Antibody Fv mutants against a Kriegella aquimaris protein

The target is a predicted secreted protein from Kriegella aquimaris, possibly a single domain of it: MGTLYFLNVEYTEKDSGKTIVLETVPFEFAVKLDENSTTGYLWEIAALPDHIKLVKKDLVLPKSRMAGATNSRIFEFSVKEKVAGRLGLNNCRPWDNNDIVDSFVLDFAIN

The starting Fv, with its heavy (HC) and light (LC) chains each numbered sequentially, is: VH: DVQLQESGPSLVKPSQTLSLTCSVTGDSISKRTWSWIRKFPGNRLEYMGYVDNFGITYYNPSLKSRISITRDTSKNQYYLDLNSVTTEDTATYYCANTSKGYWGQGTLVTVSA VL: DIVLTQSPATLSVTPGNSVSLSCRASQSVDEGLHWYQQKSHESPRLLIKAGEPDRSGIPSRFSGSGSGTDFTLSINSVETEDFGMYFCQQSKSNPSTFGGGTKLEIK

A model of the two together, with the target as the first chain:
């Protein structure tokens, strides 16, 4: 019997479009995305599969950055039951539901 | 250079389904939100609904269950189906990405017996 | 639904003069108000997008102001090509809605 470790699972822009196969639950992960709040574009959840729960949503300032560094938006999720579906996030303005400049997607699959 | 072009019938009989196609060039429909908007006689505009970059739809409640918006990403097209039309559905129909300011030329659909 | 009320319904102006068009929302849309121009037999043209200072390719004589419920489109020194319909649109709240329009015509 093998042991599966889930230490510090964090997805970034490079991971958009990946398929995540849920072999075990609970499974916890983060999505960390660059956000430039001066433009008014913020990351929001646009699609959330059943049984995936948002645990935390934070804004992280750059620790040691030159002028012009961007913030990071972090979403932490917990999955307590196996699920298939699409997790989708949009980079959009809070005053304009149709003004989407970027997106992030993870596709969850069973088996 | 993004271009949108509506196509479909110009005349539809009452109680039938109005079906339109929007063909998009210069952008991938899987990356954006795409809308249908209509302009009634007398210059009243109505936002009908959209399909987003994930394929999730939103429909104006005023259209209830009569509206369906679908897409085919392999053809770079998205579609409007409006069921059970009446003469009150006579309008110019536009496909659009309103956040980018992209609009098709519009197609007049007349609903008449 | 958020109702947008545009006034006046018709505005007659001599080319060279400046005008202001009003759009009022039934509830706050924050900054989420856009302005379009539509000439006869043409598609709407986005003039002012909410939250953007200026749009490339739009003459500087067009400017938008306001927030919340009261918004104004200003046209400095109206030109003959500016005549036509002007619509406001809110996209803060679904369903997105449009104003009834203001017709800008030659005096």
């Amino acid at each position: 019997m093998g042991t599966l470790y889930f230490l510090n699972v964090e997805y970034t822009e490079k991971d958009s479009g990946k398929t995540i196969v849920l072999e075990t639950v609970p499974f916890e992960f983060a999505v960390k995305l660059d956000e430039n709040s001066t433009t008014g574009y913020l990351w929001e959840i646009a699609a959330l599969p059943d049984h995936i729960k948002l645990v935390k949503k934070d804004l992280v300032l750059p620790k040691s950055r030159m002028a012009g560094a961007t913030n990071s938006r972090i979403f932490e999720f917990s999955v307590k039951e196996k699920v298939a579906g699409r997790l989708g996030l949009n980079n959009c303005r809070p005053w304009d539901n149709n003004d989407i400049v970027d997106s992030f997607v993870l596709d969850f699959a069973i088996n | 250079d993004v271009q949108l072009q509506e196509s479909g019938p110009s005349l539809v009989k009452p109680s039938q389904t109005l079906s339109l196609t929007c063909s998009v060039t210069g952008d991938s429909i899987s990356k954006r939100t795409w809308s249908w908007i209509r302009k009634f006689p007398g210059n009243r505009l109505e936002y009908m609904g959209y399909v987003d970059n994930f394929g999730i739809t939103y429909y104006n409640p005023s259209l209830k269950s009569r509206i369906s918006i679908t897409r085919d990403t392999s053809k770079n097209q998205y579609y409007l189906d409006l069921n059970s039309v009446t003469t009150e559905d006579t309008a110019t129909y536009y496909c659009a990405n309103t956040s980018k300011g992209y609009w098709g030329q519009g197609t007049l659909v007349t609903v008449s017996a | 639904d958020i109702v947008l009320t545009q006034s006046p319904a018709t505005l007659s102006v001599t080319p060279g003069n400046s005008v202001s068009l009003s759009c009022r929302a039934s509830q706050s849309v924050d900054e989420g108000l856009h302005w379009y121009q539509q000439k006869s037999h043409e598609s709407p043209r986005l003039l002012i997008k909410a939250g953007e200072p200026d749009r490339s390719g739009i003459p500087s004589r067009f400017s938008g102001s306001g927030s919340g419920t009261d918004f104004t489109l200003s046209i400095n020194s109206v030109e003959t090509e500016d005549f036509g319909m002007y619509f406001c649109q809110q996209s803060k709240s679904n369903p997105s809605t449009f104003g009834g329009g203001t017709k800008l015509e030659i005096k």

All structures here are computer models, and all binding outcomes are predicted from them rather than measured.

The first mutant is LC E31->K, in CDR-L1, where the glutamate only grazes target W95. The change likely makes the Fv a tighter binder than its parent, the starting design. K31 packs against W95, as does neighbouring LC D30. Lysine's long, positively charged side chain plausibly suits the electron-rich indole ring better than a carboxylate does. This mutant becomes the parent.

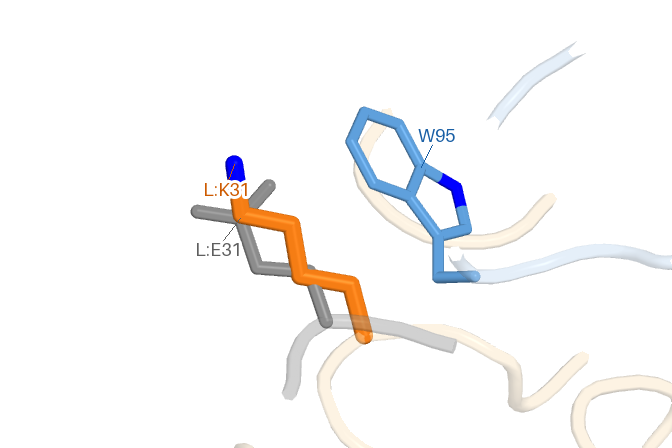
LC E31->K beside target W95, with the old side chain gray, the new one orange and the target blue. In every panel, a dashed line is a polar contact in that particular model; a bond that most other predictions lack is treated as absent in the text.

HC N53->G removes a CDR-H2 amide that hydrogen-bonds to target N90 and S103. Predicted binding worsens sharply, and the model finds no reliable placement for the Fv. Glycine cannot make these side-chain bonds and may also loosen the loop. The parent keeps N53.

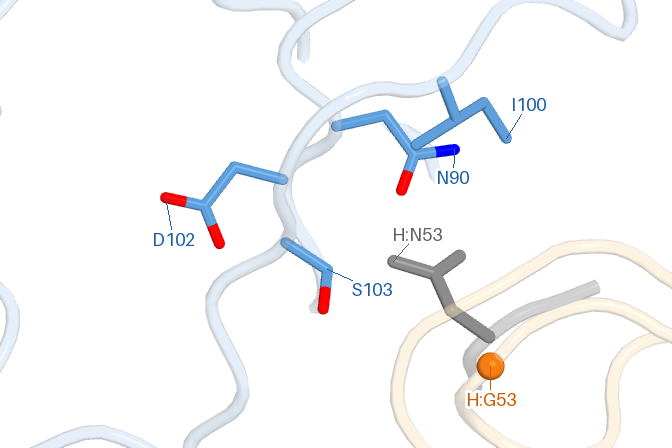
HC N53->G, laid onto the parent's pose, with target N90, I100, D102 and S103.

LC P53->E replaces a CDR-L2 proline that has no consistent contact with the target. If tested, it should come out ahead of the parent. The glutamate makes no consistent contact either, so the effect may be indirect, perhaps through a freer backbone. The LC A50 backbone gains a hydrogen bond to target W95, HC S99 switches its bond from target N98 to D96, and LC K92 loses one to target N97. E53 is carried forward.

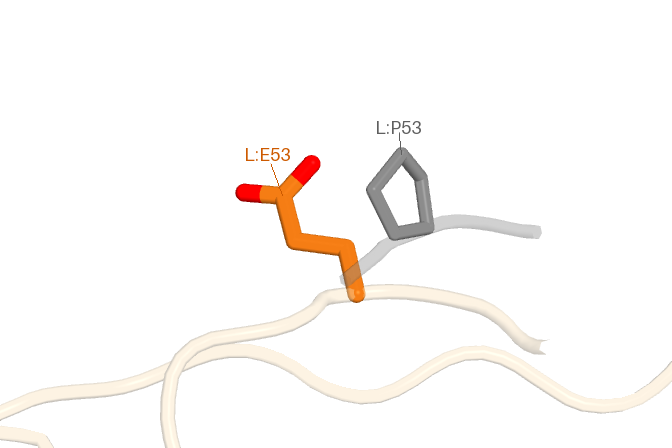
LC P53->E, with no target residue near enough to draw.

HC N53->W puts a large ring in place of the amide, which in this parent bonds to target N90. Modelled binding deteriorates. The tryptophan lies along target I100, V101, D102 and S103, but the N90 bond is gone. Added surface apparently cannot replace a well-placed polar group, and N53 stays.

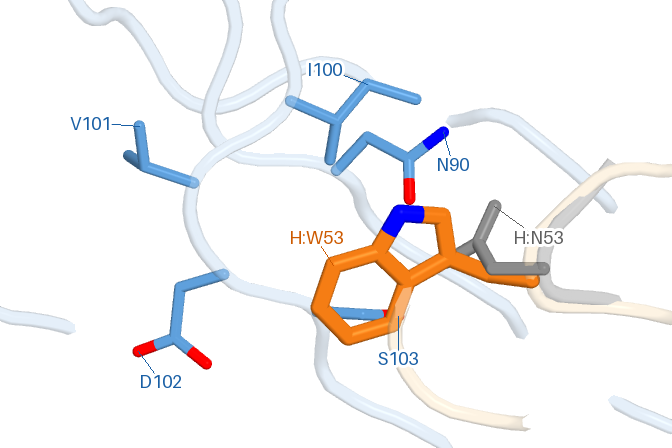
HC N53->W with target N90, I100, V101, D102 and S103.

LC G32->V adds a branched side chain in CDR-L1, where the glycine just brushes target W95. This likely makes a much looser binder than the parent, and no dependable pose emerges. There may be little room beside the tryptophan, or the loop may need a backbone shape that favors glycine. The change is dropped.

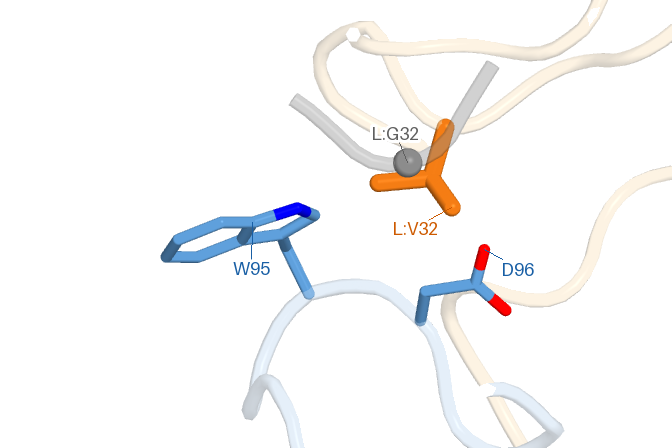
LC G32->V with target W95 and D96.

HC F54->I alters the CDR-H2 residue that covers target A46, G88, L89, N90 and V105. The prediction is that binding worsens. Isoleucine still reaches G88 and V105, and its backbone bonds to target R86, but it loses the rest of the patch. A flat ring probably covers these strands better than a short, branched chain. F54 stays.

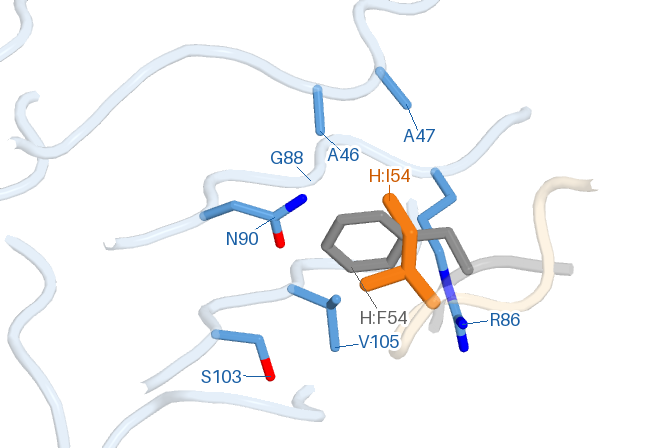
HC F54->I with target A46, A47, R86, G88, N90, S103 and V105.

HC T33->I is in CDR-H1, where the threonine rests against target N98. It should test about level with the parent. Isoleucine touches both N98 and target I100, while HC F54 loses contact with target L89. Extra hydrophobic bulk seems to be tolerated here without any net benefit, and the parent is unchanged.

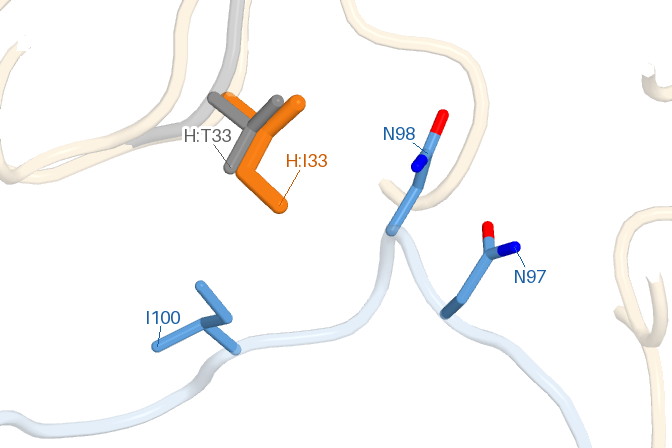
HC T33->I with target N97, N98 and I100.

LC G51->Y replaces a CDR-L2 glycine at the edge of target W95. Computed binding deteriorates severely, leaving the complex without a trustworthy pose. A ring this large may crowd the target or distort CDR-L2, though there is no firm structure to confirm either. G51 is retained.

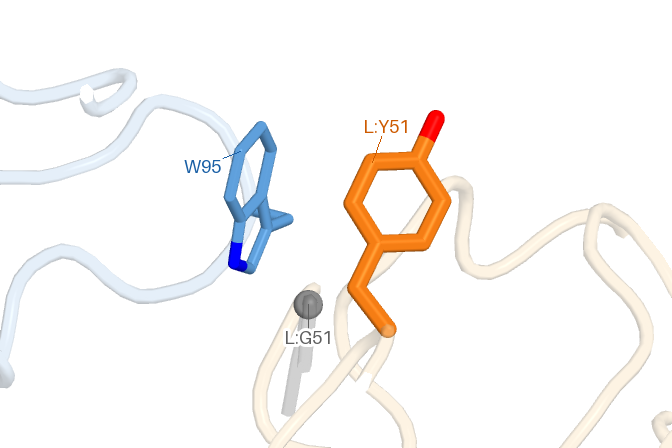
LC G51->Y, laid onto the parent's pose, with target W95.

HC F54->L tries another aliphatic side chain in place of the ring on target A46, G88, L89, N90 and V105. It likely gives a looser binder than the parent. Leucine touches only target S103 and V105, and adjacent HC N53 loses its bond to N90. Together with the isoleucine result, this suggests that the ring's shape matters beyond its hydrophobicity. F54 is kept.

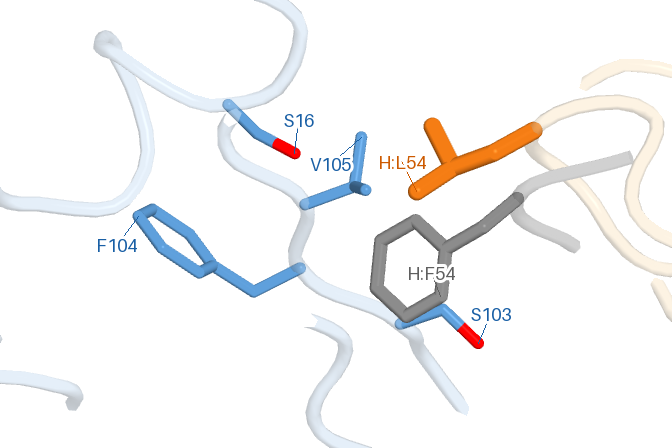
HC F54->L, with the parent laid onto the new pose, and target S16, S103, F104 and V105.

HC D52->N neutralizes a CDR-H2 aspartate that makes no lasting target contact. In the model, binding improves. The asparagine has no lasting contact either. Across the interface, LC S91 trades its bond to target D96 for one to the W95 backbone, and LC K92 bonds to the target P94 backbone but stops packing on W95. These shifts do not clearly explain the gain, though shedding a negative charge may help against an aspartate-rich site. This mutant is the new parent.

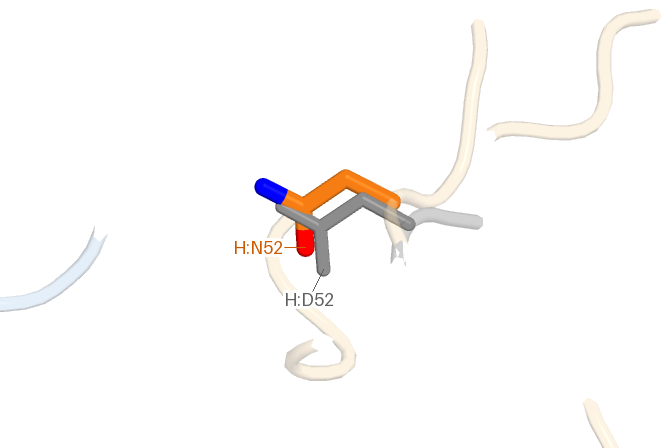
HC D52->N, with no target residue within drawing range.

LC S91->V changes a CDR-L3 serine that bonds to the target W95 backbone and sits against D96. If tested, it should roughly match the parent. Valine keeps the D96 contact and gives up the hydrogen bond, while LC K92 regains its packing on W95. The hydroxyl therefore looks dispensable, but the change is not adopted.

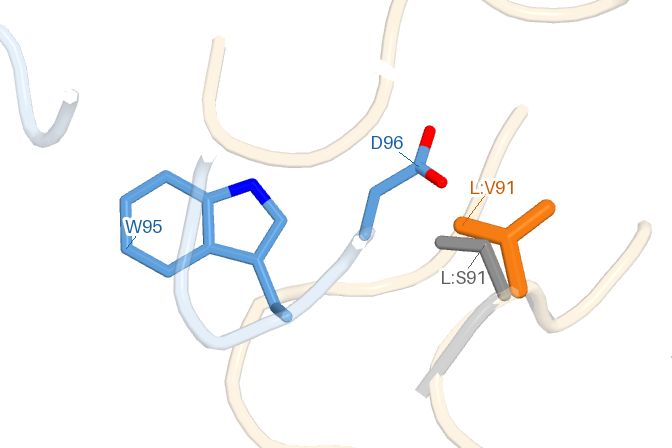
LC S91->V with target W95 and D96.

LC G32->P puts a rigid ring at the glycine that skims target W95. Predicted binding deteriorates greatly. Proline does pack on W95, but HC R32, T33 and F54 lose contacts with target I100, N98 and N90 respectively, even as other bonds form. The ring may force the Fv to sit differently, at the heavy chain's expense. G32 stays.

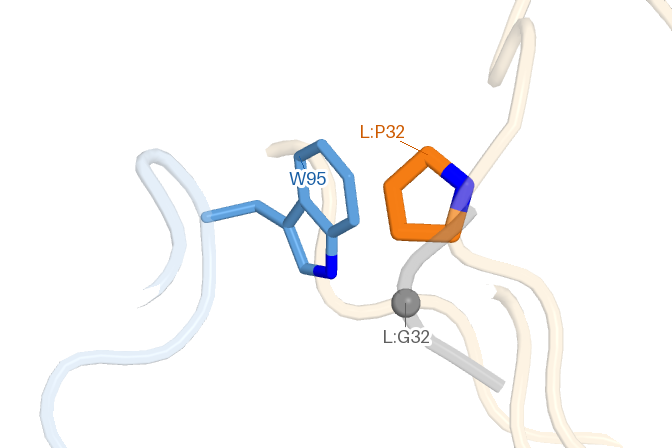
LC G32->P with target W95.

LC D30->N swaps acid for amide at a CDR-L1 position lying against target W95. The result is likely neither tighter nor looser than the parent. Asparagine packs on W95 too, suggesting that this contact does not depend on charge. The parent keeps D30.

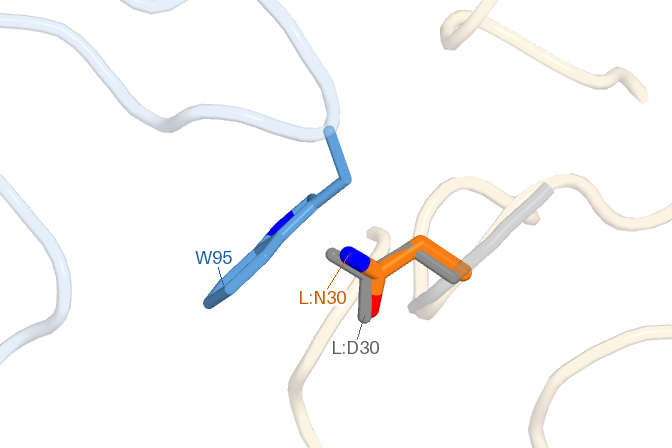
LC D30->N with target W95.

HC Y50->F removes the hydroxyl from a CDR-H2 tyrosine that leans on target N98. Binding is predicted to hold. Phenylalanine makes only a glancing contact with N98, so the hydroxyl and its closer approach probably contribute little. Y50 remains.

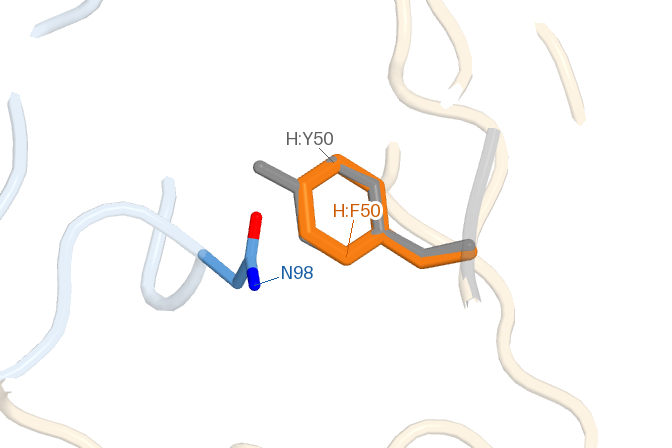
HC Y50->F with target N98.

HC T33->N replaces the threonine that, in this parent, both touches and hydrogen-bonds to target N98. It should come out ahead of the parent. Asparagine preserves both interactions. HC N52 now bonds to the target A46 backbone, HC S99 packs on N98 and LC K49 on target D99, although HC R32 loses its bond to the target I100 backbone. An amide can both donate and accept hydrogen bonds, and may seat this polar loop better than threonine or isoleucine. N33 joins the parent.

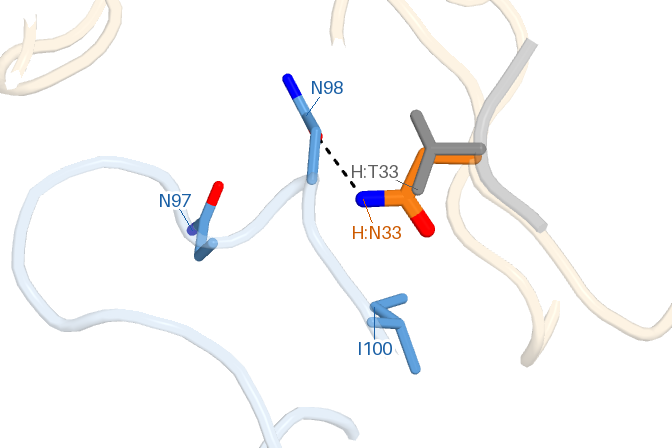
HC T33->N with target N97, N98 and I100.

LC G32->H places an imidazole where the glycine lightly touches target W95. Modelled binding deteriorates steeply. Histidine packs on W95, but LC D30 and K31 both lose their contact with it, and HC F54 leaves target N90. Valine, proline and histidine differ chemically yet fare alike, pointing to a need for glycine's small size or backbone freedom. The change is discarded.

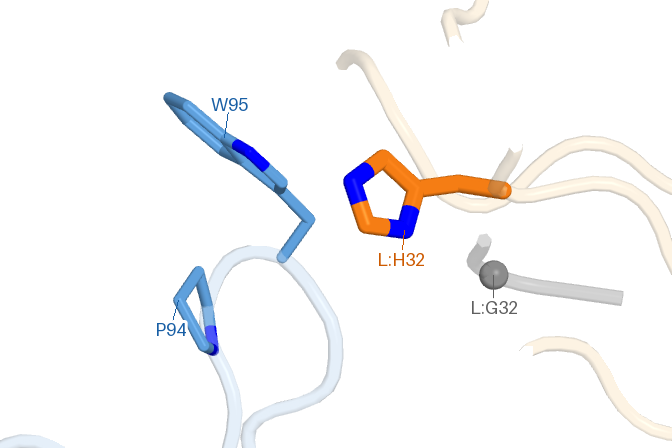
LC G32->H with target P94 and W95.

LC G51->A adds just a methyl group to the CDR-L2 glycine bordering target W95. It likely leaves the Fv about as tight a binder as the parent. Alanine has no regular target contact. LC E53 gains a salt bridge to target R93, while LC H34 and HC S99 lose their bonds to target D96. Given the tyrosine result, the limit here seems to be size. The parent keeps G51.

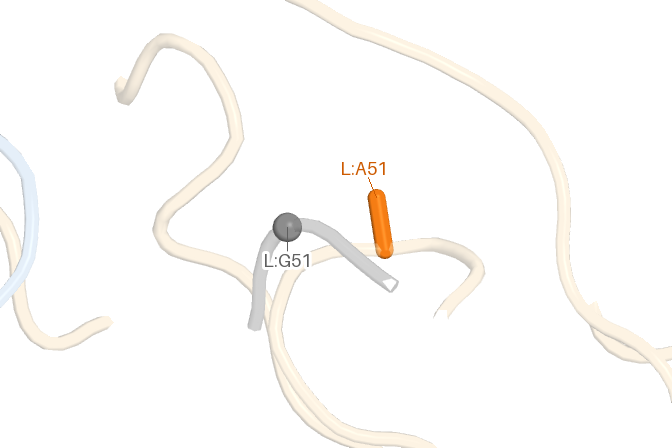
LC G51->A, with the parent laid onto the new pose and no target residue close enough to show.

HC I56->M changes the CDR-H2 side chain resting on target A47. The prediction is that binding holds. Methionine makes the same contact, so this spot appears to accept either a branched or a flexible hydrophobic chain. I56 is left in place.

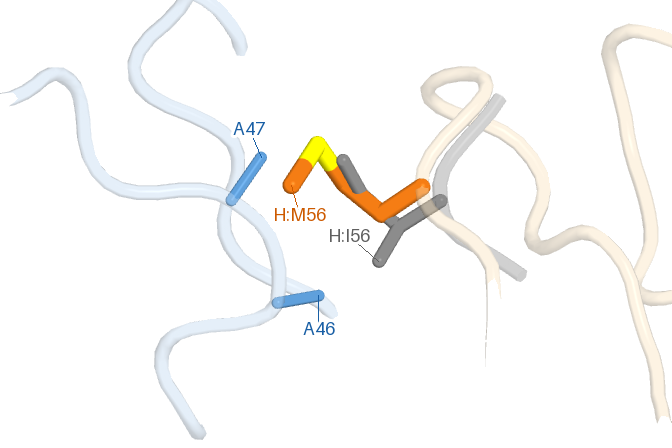
HC I56->M with target A46 and A47.

The best design combines LC E31->K, LC P53->E, HC D52->N and HC T33->N. It has a confidently modelled interface and is predicted to bind far better than the starting Fv. Its sequence is: VH: DVQLQESGPSLVKPSQTLSLTCSVTGDSISKRNWSWIRKFPGNRLEYMGYVNNFGITYYNPSLKSRISITRDTSKNQYYLDLNSVTTEDTATYYCANTSKGYWGQGTLVTVSA VL: DIVLTQSPATLSVTPGNSVSLSCRASQSVDKGLHWYQQKSHESPRLLIKAGEEDRSGIPSRFSGSGSGTDFTLSINSVETEDFGMYFCQQSKSNPSTFGGGTKLEIK

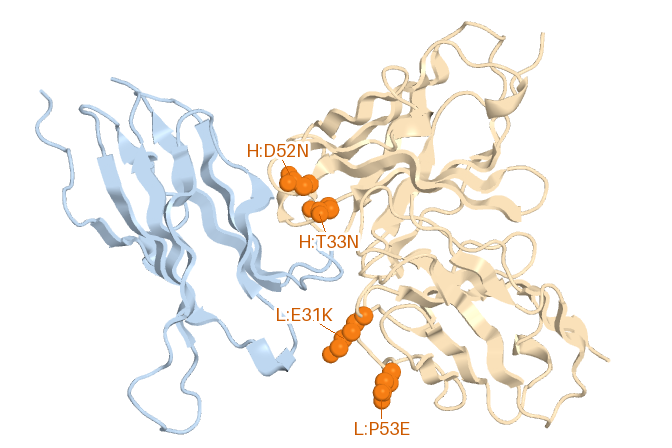
The whole final complex, with the target pale blue, the Fv pale orange and the changed side chains as orange spheres.

Against this target, the predictions favor a binder that covers both the strands around N90 and the loop from R93 to D99. On the strands, they favor an aromatic ring at HC 54, spanning target A46, A47, R86, G88, L89, N90 and V105, with asparagine at HC 53 bonding to target N90 and S103. Asparagine is also preferred at HC 52, by the target A46 backbone, and either isoleucine or methionine serves at HC 56.

On the loop, the predictions favor lysine over glutamate at LC 31, against target W95, and asparagine at HC 33, against target N98. LC D30, A50, S91 and K92 also surround W95. LC H34 and HC S99 bond to target D96, and LC E52 and K49 form salt bridges with target R93 and D99 respectively, though none of these bonding residues is varied here. Glutamate beats proline at LC 53, apparently indirectly.

The predictions argue against replacing LC G32, adding bulk at LC 51, removing the amide at HC 53 or putting an aliphatic chain at HC 54. New contacts alone are a poor guide, since proline and histidine at LC 32 both pack on target W95 and are still expected to bind much more weakly than glycine.